# Interface substitutions in an antibody Fv directed at a bacterial cupin

The target is a bacterial cupin domain-containing protein. The binding site spans several strands and adjoining loops, where charged side chains surround small nonpolar patches.

Target sequence: MKEITDGGYLELVSEFEVAGGGLVDPHSHPTHEFYYVTSGRGLMTIDGEEREIAQGDLVHIPPNLVHSLRPVSEHAPIHCFCFAVGLAGTNAVDYTNH

Starting Fv: VH: QVQLVQSGAEVKKPGASVKVSCKASGYTDDRSYLSWVRQAPGQGLEWMGVIFSRGETEYAQKLQGRVTMTTDTSTSTAYMELRSLRSDDTAVYYCARRERGNRIVWGQGTTVTVSS VL: DIQMTQSPSSLSASVGDRVTITCRASEDVSIFLSWYQQKPGKAPKLLIYAASKLQTGVPSRFSGSGSGTDFTLTISSLQPEDFATYYCQQYYRLRTFGQGTKLEIK

Predicted structure:
């Protein structure tokens, strides 16, 4: 994948859901991470800056920035498709909570 | 440029309700959210709650059950209603909208006086 | 709710002094801590977010530090226009202001 992506590579592909009232705890990692919101609405925090996000948004999380996510509803979840792009010269992803 | 204009001063008796409006003019972002903050005379700031763009709310625990925040998207106006007023609800009430780039736009404040 | 305690409640200082104000959270709030300045009769102004990041347009004499439960706001060389009340606010879970610190300029 690195050659096709001009030195980047796909490192993580997943999907996740945060239940109403739940939280993705603050954490960081040395990759470009992307959340595509497939349903619901949330409050996204990147590097201490908060922003409401909603279905159809693509959220870019730059490397090493502390981030967290929670749904804005106590009852409805937020669901995301998530992937990360590794950079040339990086070896492994270490997901660190803060 | 977003501006927030709040409704005028109110004088109420204990046990009544008050509904403060906050009208946005200018360009607004559909990913911004609006907070309500109050400040009693000579006192510090007290966060009351937040309303998100589709009407979801979070309230300070001490106000849960007495406060309702709503929006009317057709008029770009948010409302904060506080019920069962007490004398210690006397305060200046602010709306504040969080915009892109972590900018905060504040309303001018609304004085609510609760006295018998 | 998470409690925020500021110290001191008030202080007096001279122009040019270095001033430090502290804020302690009752539980871990990570870096989700803001500092606000409020002058009499005015709405609050955001100075610092994410514990240490300077908001656009804020003079560089303001700085913040800390994470978890203990945070500080520092003004490196106090100016006459810095007469105000300063508030910390956590935004990890809900929002909570500290009680404020009134800064008086001698």
């Amino acid at each position: 994948m690195k050659e096709i992506t001009d030195g980047g590579y796909l490192e993580l592909v997943s999907e996740f859901e945060v239940a109403g009232g739940g939280l993705v705890d603050p954490h960081s990692h040395p990759t470009h991470e992307f959340y595509y919101v497939t349903s619901g609405r949330g409050l996204m925090t990147i590097d201490g800056e908060e922003r409401e996000i909603a279905q159809g948004d693509l959220v870019h999380i730059p490397p090493n920035l502390v981030h967290s996510l929670r749904p804005v509803s106590e009852h409805a979840p937020i669901h995301c498709f998530c992937f990360a792009v590794g950079l040339a010269g990086t070896n492994a992803v270490d997901y660190t909570n803060h | 440029q977003v501006q927030l204009v709040q409704s005028g001063a109110e004088v109420k008796k204990p046990g009544a309700s008050v509904k403060v409006s906050c009208k946005a003019s200018g360009y607004t972002d559909d990913r911004s959210y609006l907070s309500w903050v109050r400040q009693a005379p000579g006192q510090g700031l007290e966060w009351m709650g937040v309303i998100f763009s589709r009407g979801e709310t979070e309230y300070a625990q001490k106000l849960q059950g007495r406060v309702t925040m709503t929006t009317d998207t057709s008029t770009s106006t948010a409302y904060m209603e506080l019920r069962s007023l007490r004398s210690d609800d006397t305060a200046v009430y602010y709306c504040a909208r969080r915009e892109r780039g972590n900018r905060i736009v504040w309303g001018q404040g609304t004085t609510v006086t609760v006295s018998s | 709710d998470i409690q925020m305690t500021q110290s001191p409640s008030s202080l007096s200082a001279s122009v040019g002094d270095r001033v430090t104000i502290t804020c302690r959270a009752s539980e871990d709030v990570s870096i989700f801590l803001s500092w606000y300045q409020q002058k009499p009769g005015k709405a609050p102004k955001l100075l610092i977010y994410a514990a240490s990041k300077l908001q656009t347009g804020v003079p560089s004499r303001f700085s913040g530090s800390g994470s978890g439960t203990d945070f500080t706001l520092t003004i490196s060389s106090l100016q006459p226009e810095d007469f105000a009340t300063y508030y910390c606010q956590q935004y990890y879970r809900l929002r909570t202001f500290g009680q404020g610190t009134k800064l008086e300029i001698k």

The prefixes H: and L: mark the binder's heavy and light chains, and unprefixed residues belong to the target. Numbering is sequential along each chain and follows no antibody scheme. All structures and outcomes are computed, and none is confirmed by experiment.

## The heavy-chain loops and the target strands

The first design carries H:Y33F and is classified as affinity-enhancing in the prediction. In CDR-H1, H:Tyr33 rests against Leu43 and hydrogen-bonds to Glu50. Phenylalanine gives up that bond but packs against both residues, suggesting that the hydroxyl does not repay the cost of its burial. H:Y33F is carried forward in the running best.

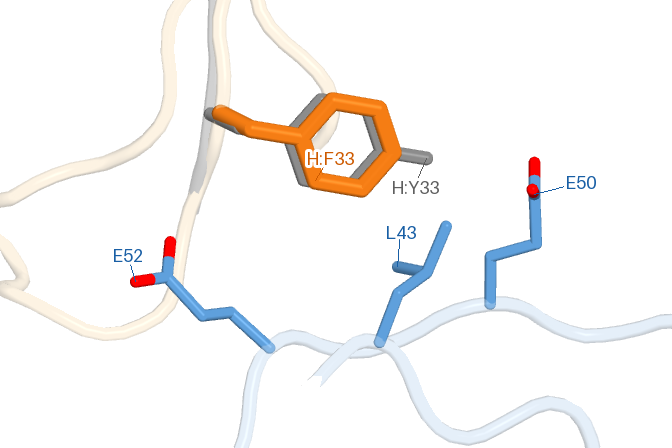
H:Y33F beside Leu43, Glu50 and Glu52, with the old side chain in gray, the new one in orange and target residues in blue. Here and below, any dashes link polar atoms that lie close in one sampled model; the text follows the consensus of the predictions, so the two can differ.

For the H:R31K variant, predicted binding deteriorates. Lysine keeps the salt bridge to Asp57 and the main-chain hydrogen bond with Glu52, and avoids the close approach to Arg41. However, it loses the packing against Glu52 and a backbone hydrogen bond to Arg51. The broader guanidinium group probably fits this strand better, and H:Arg31 stays.

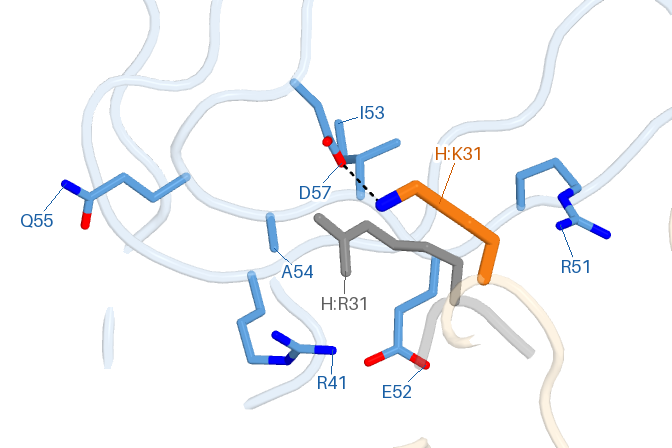
H:R31K among Arg41, Arg51, Glu52 and Asp57.

Relative to the running best, H:R54E seems to leave modelled complex formation unaffected. Glutamate turns a like-charge pairing with Arg41 into a salt bridge while still lying against it. Screening by water may limit the value of this charge pair, and the substitution is not retained.

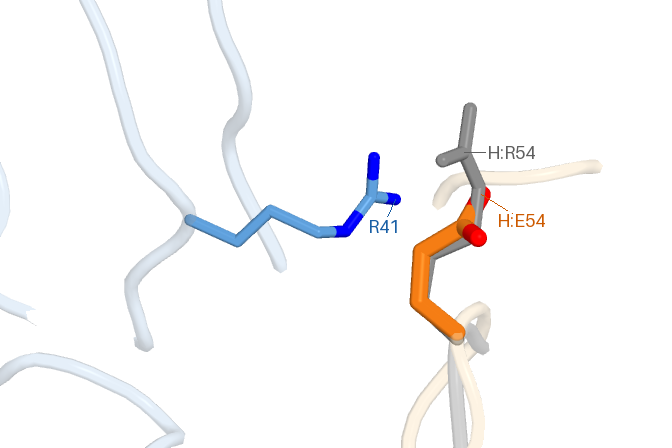
H:R54E next to Arg41.

With H:F52I and L:Y49H included, the binder is expected to underperform the running best by a wide margin. H:Phe52 covers Leu43, Glu52 and Val72, whereas the framework residue L:Tyr49 only grazes Asp47 and Gly48. The variant cannot be placed reliably on the target, so its contacts offer no explanation. Both substitutions are dropped.

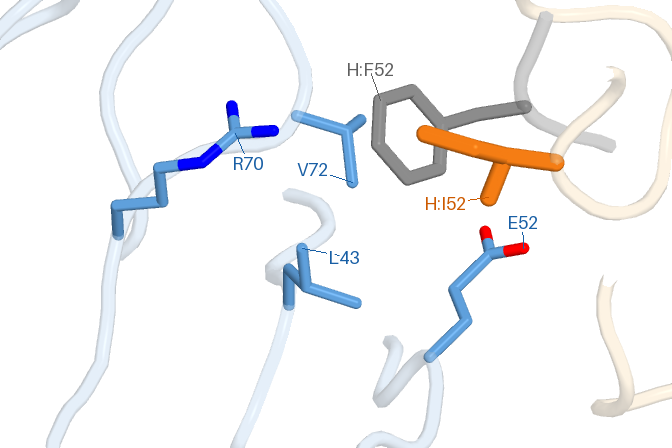
H:F52I with Leu43, Glu52, Arg70 and Val72.

If H:F52I is introduced together with H:R98M, binding is predicted to weaken sharply. Isoleucine still reaches Leu43, Glu52 and Val72 and adds Arg41, but H:Ser53 loses its hydrogen bond to Arg41. In CDR-H3, methionine reduces the salt bridge with Glu50 to a glancing contact. Either an uncompensated Glu50 or the missing aromatic ring could be responsible, and neither substitution is kept.

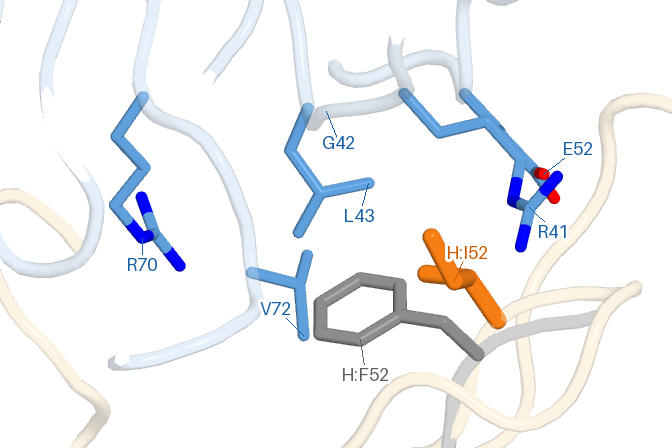
H:F52I amid Arg41, Leu43, Glu52 and Val72.

## The light-chain loops and their heavy-chain partners

Here L:I31V with L:F32I keeps predicted binding steady. Valine preserves the contact with Val66. Isoleucine only brushes Pro26 and Thr45, where phenylalanine packs against both and against Gly48. A new hydrogen bond from L:Tyr92 to Asp25 may offset that loss. The running best is unchanged.

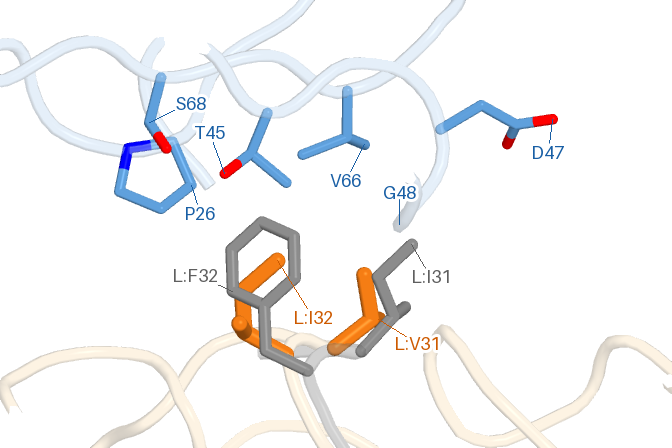
L:I31V and L:F32I near Pro26, Thr45, Gly48 and Val66.

The L:S30W design is classified as affinity-neutral in the computation. Tryptophan lies against Pro26 just as serine does, and its large ring finds no further partner. Serine is retained.

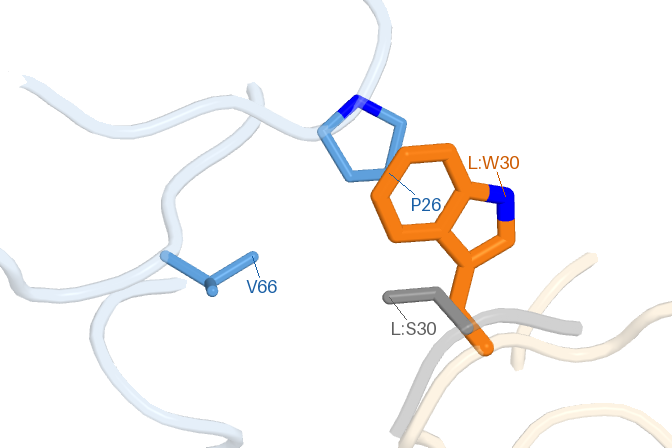
L:S30W beside Pro26 and Val66.

For the variant combining H:S53P and L:A50E, predicted binding deteriorates severely, and no dependable bound structure emerges. H:Ser53 hydrogen-bonds to Arg41 and Glu52, the latter also through its backbone, and proline has neither a hydroxyl nor an amide hydrogen. L:Ala50 sits at the edge of Asp47 and Gly48, where glutamate would add bulk and like charge. Both explanations are plausible, and the pair is discarded.

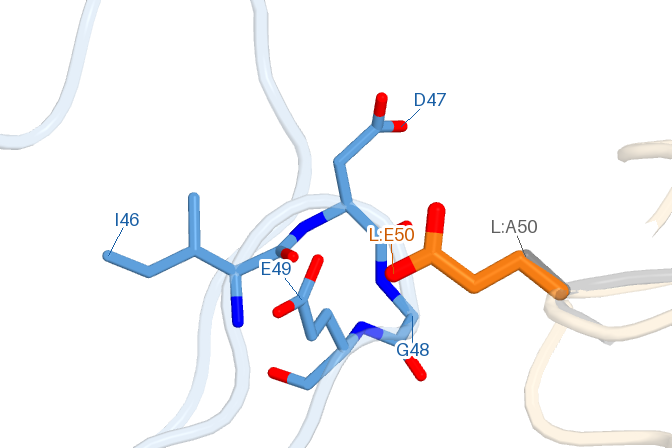
L:A50E, overlaid on the earlier design's pose, with Ile46, Asp47, Gly48 and Glu49.

Relative to the running best, H:R31Y with L:R95N is predicted to disfavor complex formation. Tyrosine retains only the packing against Arg51, forfeiting the Asp57 salt bridge and the backbone hydrogen bonds. In CDR-L3, asparagine makes no lasting contact, whereas L:Arg95 pairs with Glu50 close to the like-charged Arg70. The result agrees with a preference for H:Arg31, although either substitution may contribute. Neither is adopted.

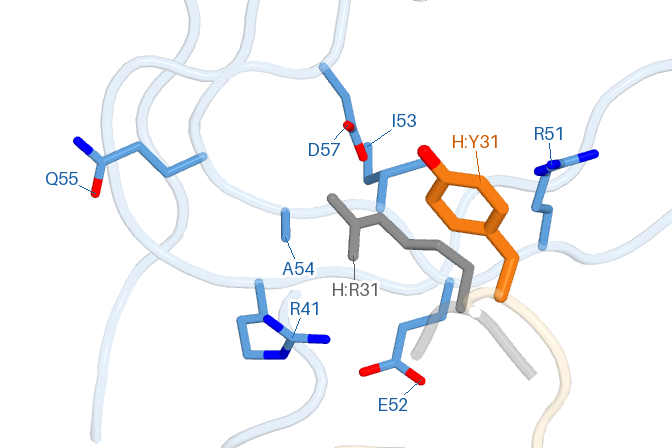
H:R31Y among Arg41, Arg51, Glu52 and Asp57.

With L:F32Y and L:R95Y included, the binder is expected to outbind the running best. L:Tyr32 stays against Pro26 and Thr45 and exchanges the Gly48 contact for packing and a hydrogen bond with Ser68. L:Tyr95 replaces the Glu50 salt bridge with a hydrogen bond and packing, and removes a positive charge near Arg70. Both rings appear to find a polar partner, but their contributions cannot be separated. This design becomes the running best.

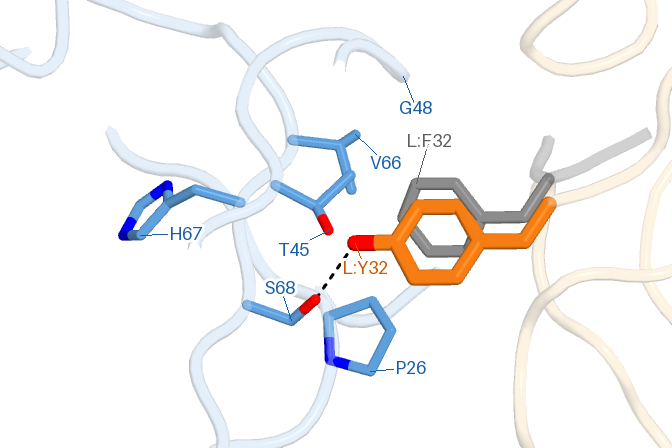
L:F32Y with Pro26, Thr45, Gly48 and Ser68.

If H:F52G and L:Y32L are introduced, binding is predicted to weaken. Glycine loses Leu43 and scarcely reaches Glu52 and Val72, while leucine keeps Pro26 but loses Thr45 and Ser68. H:Glu56 gains a salt bridge to Arg41 and H:Asn102 a hydrogen bond to the Glu50 backbone, apparently too little to replace the aromatic contacts. Both rings are retained.

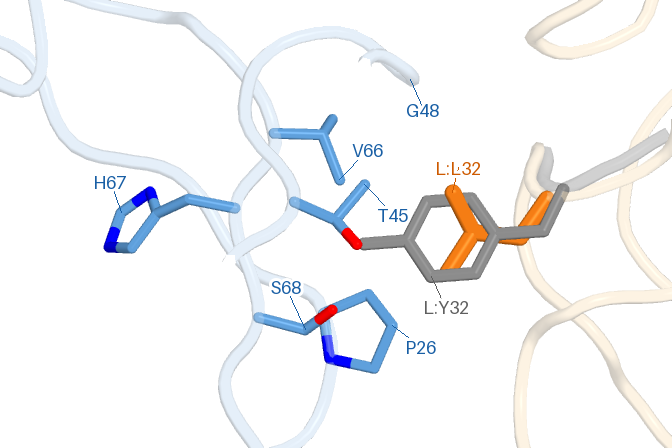
L:Y32L with Pro26, Thr45, Val66 and Ser68.

## The surroundings of Arg41, Asp47 and Glu50

Here H:T28I with H:E56D holds computed binding steady. Neither threonine nor isoleucine at H:28 engages the target consistently. The shorter aspartate stays against Val72 and trades proximity to Glu52 for a salt bridge with Arg41. Arg41 in turn loses its like-charge contacts with H:Arg31 and H:Arg54, but also its hydrogen bond to H:Ser53, so the effects may cancel. The pair is not carried forward.

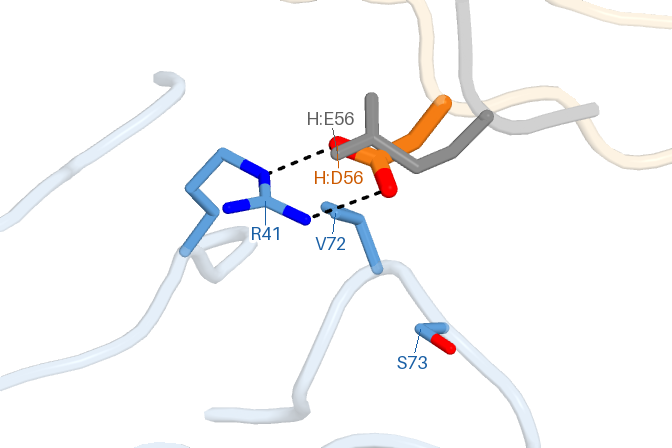
H:E56D near Arg41, Val72 and Ser73.

The L:A50K design is classified as strongly affinity-reducing in the prediction. Lysine packs against Asp47 and Gly48 and forms a salt bridge with Asp47, while L:Lys53 loses its packing there. These contacts do not account for so large a loss. One inference, compatible with the earlier glutamate variant, is that a long side chain of either charge crowds this target loop. Alanine stays.

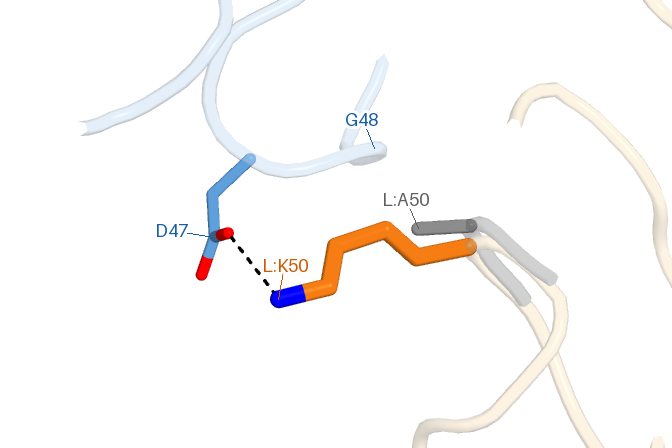
L:A50K beside Asp47 and Gly48.

For the H:S53Y variant, predicted binding is essentially unchanged. Tyrosine replaces the side-chain hydrogen bonds to Arg41 and Glu52 with packing against Arg41, and the backbone bond to Glu52 survives. The serine hydroxyl therefore seems replaceable, though the substitution is not adopted.

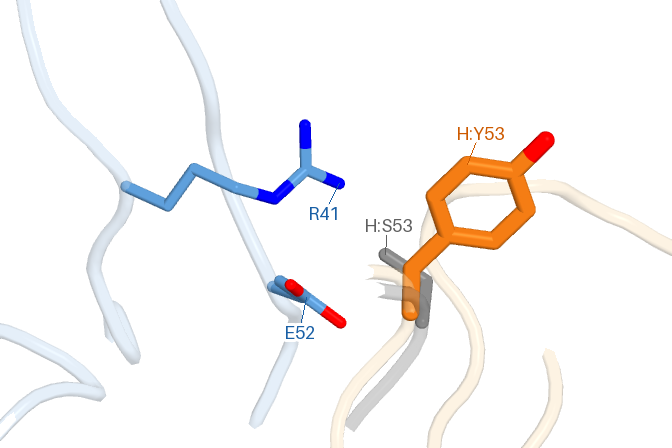
H:S53Y with Arg41 and Glu52.

Relative to the running best, H:E56D alone seems to have little effect on modelled complex formation. Aspartate again gains the Arg41 salt bridge as H:Ser53 loses its bond to that residue, supporting the idea of an even exchange. Glutamate remains.

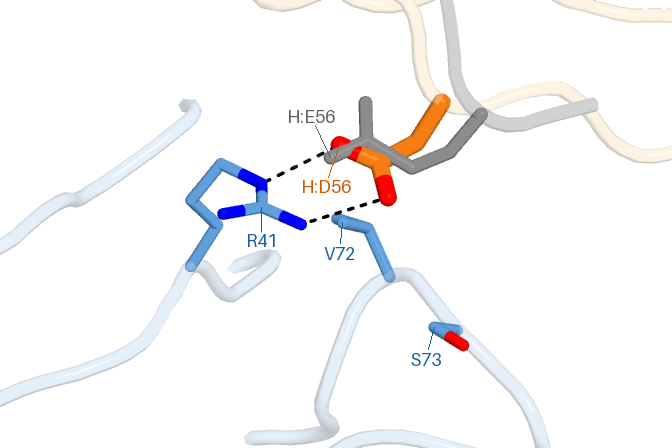
H:E56D as a single substitution, with Arg41, Val72 and Ser73.

With H:G101T and L:Y95I included, the binder is expected to track the running best closely. Neither new residue holds a target contact, so the H:Gly101 backbone bond to Glu49 and the L:Tyr95 contacts with Glu50 disappear. H:Arg31 also loses its main-chain bond with Glu52. Light-chain packing may compensate, as L:Ile31 reaches Asp47, L:Tyr32 reaches Gly48, and L:Tyr49 shifts from Gly48 to Glu49. The pair is set aside.

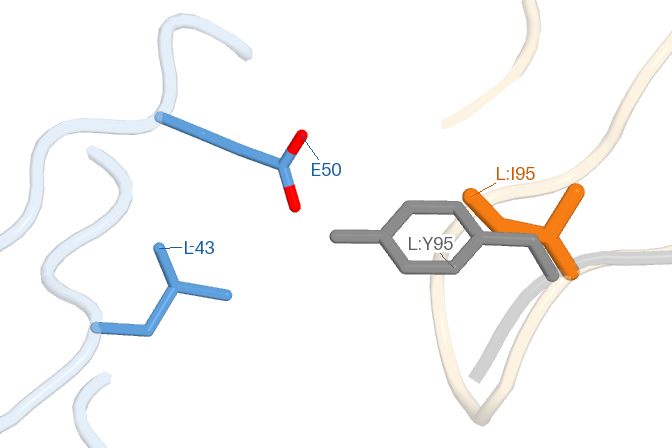
L:Y95I near Leu43 and Glu50.

## The interface as a whole

The best design overall combines H:Y33F, L:F32Y and L:R95Y. It is predicted to bind far better than the starting Fv, and its interface is modelled with confidence.

Final Fv: VH: QVQLVQSGAEVKKPGASVKVSCKASGYTDDRSFLSWVRQAPGQGLEWMGVIFSRGETEYAQKLQGRVTMTTDTSTSTAYMELRSLRSDDTAVYYCARRERGNRIVWGQGTTVTVSS VL: DIQMTQSPSSLSASVGDRVTITCRASEDVSIYLSWYQQKPGKAPKLLIYAASKLQTGVPSRFSGSGSGTDFTLTISSLQPEDFATYYCQQYYRLYTFGQGTKLEIK

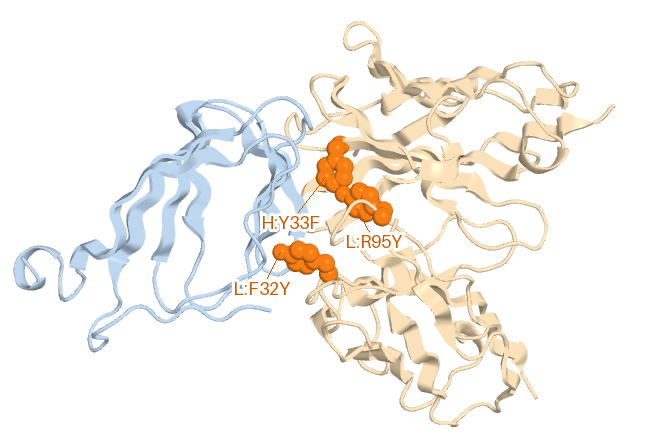
The final complex, with the target in pale blue, the binder in pale orange and the side chains that differ from the start as orange spheres.

The predictions favor aromatic cover over the target's nonpolar patches, with a few well-placed polar contacts. The clearest preferences, each seen in a single substitution, are phenylalanine over tyrosine at H:33, against Leu43 and Glu50; arginine over lysine at H:31, along Glu52 and Asp57; and alanine over lysine at L:50, beside Asp47 and Gly48. Paired substitutions suggest keeping H:Phe52 over Leu43 and Val72, H:Arg98 opposite Glu50, and L:Tyr32 against Pro26, Thr45 and Ser68. Tyrosine suits L:95, although its contacts appear dispensable.

The predictions argue against long charged side chains at L:50 and, less directly, against removing the H:52 ring or placing proline at H:53. Added bulk at L:30 or H:53 and new salt bridges to Arg41 bring no predicted gain, so an extra charge pair is not in itself a sign of a better design.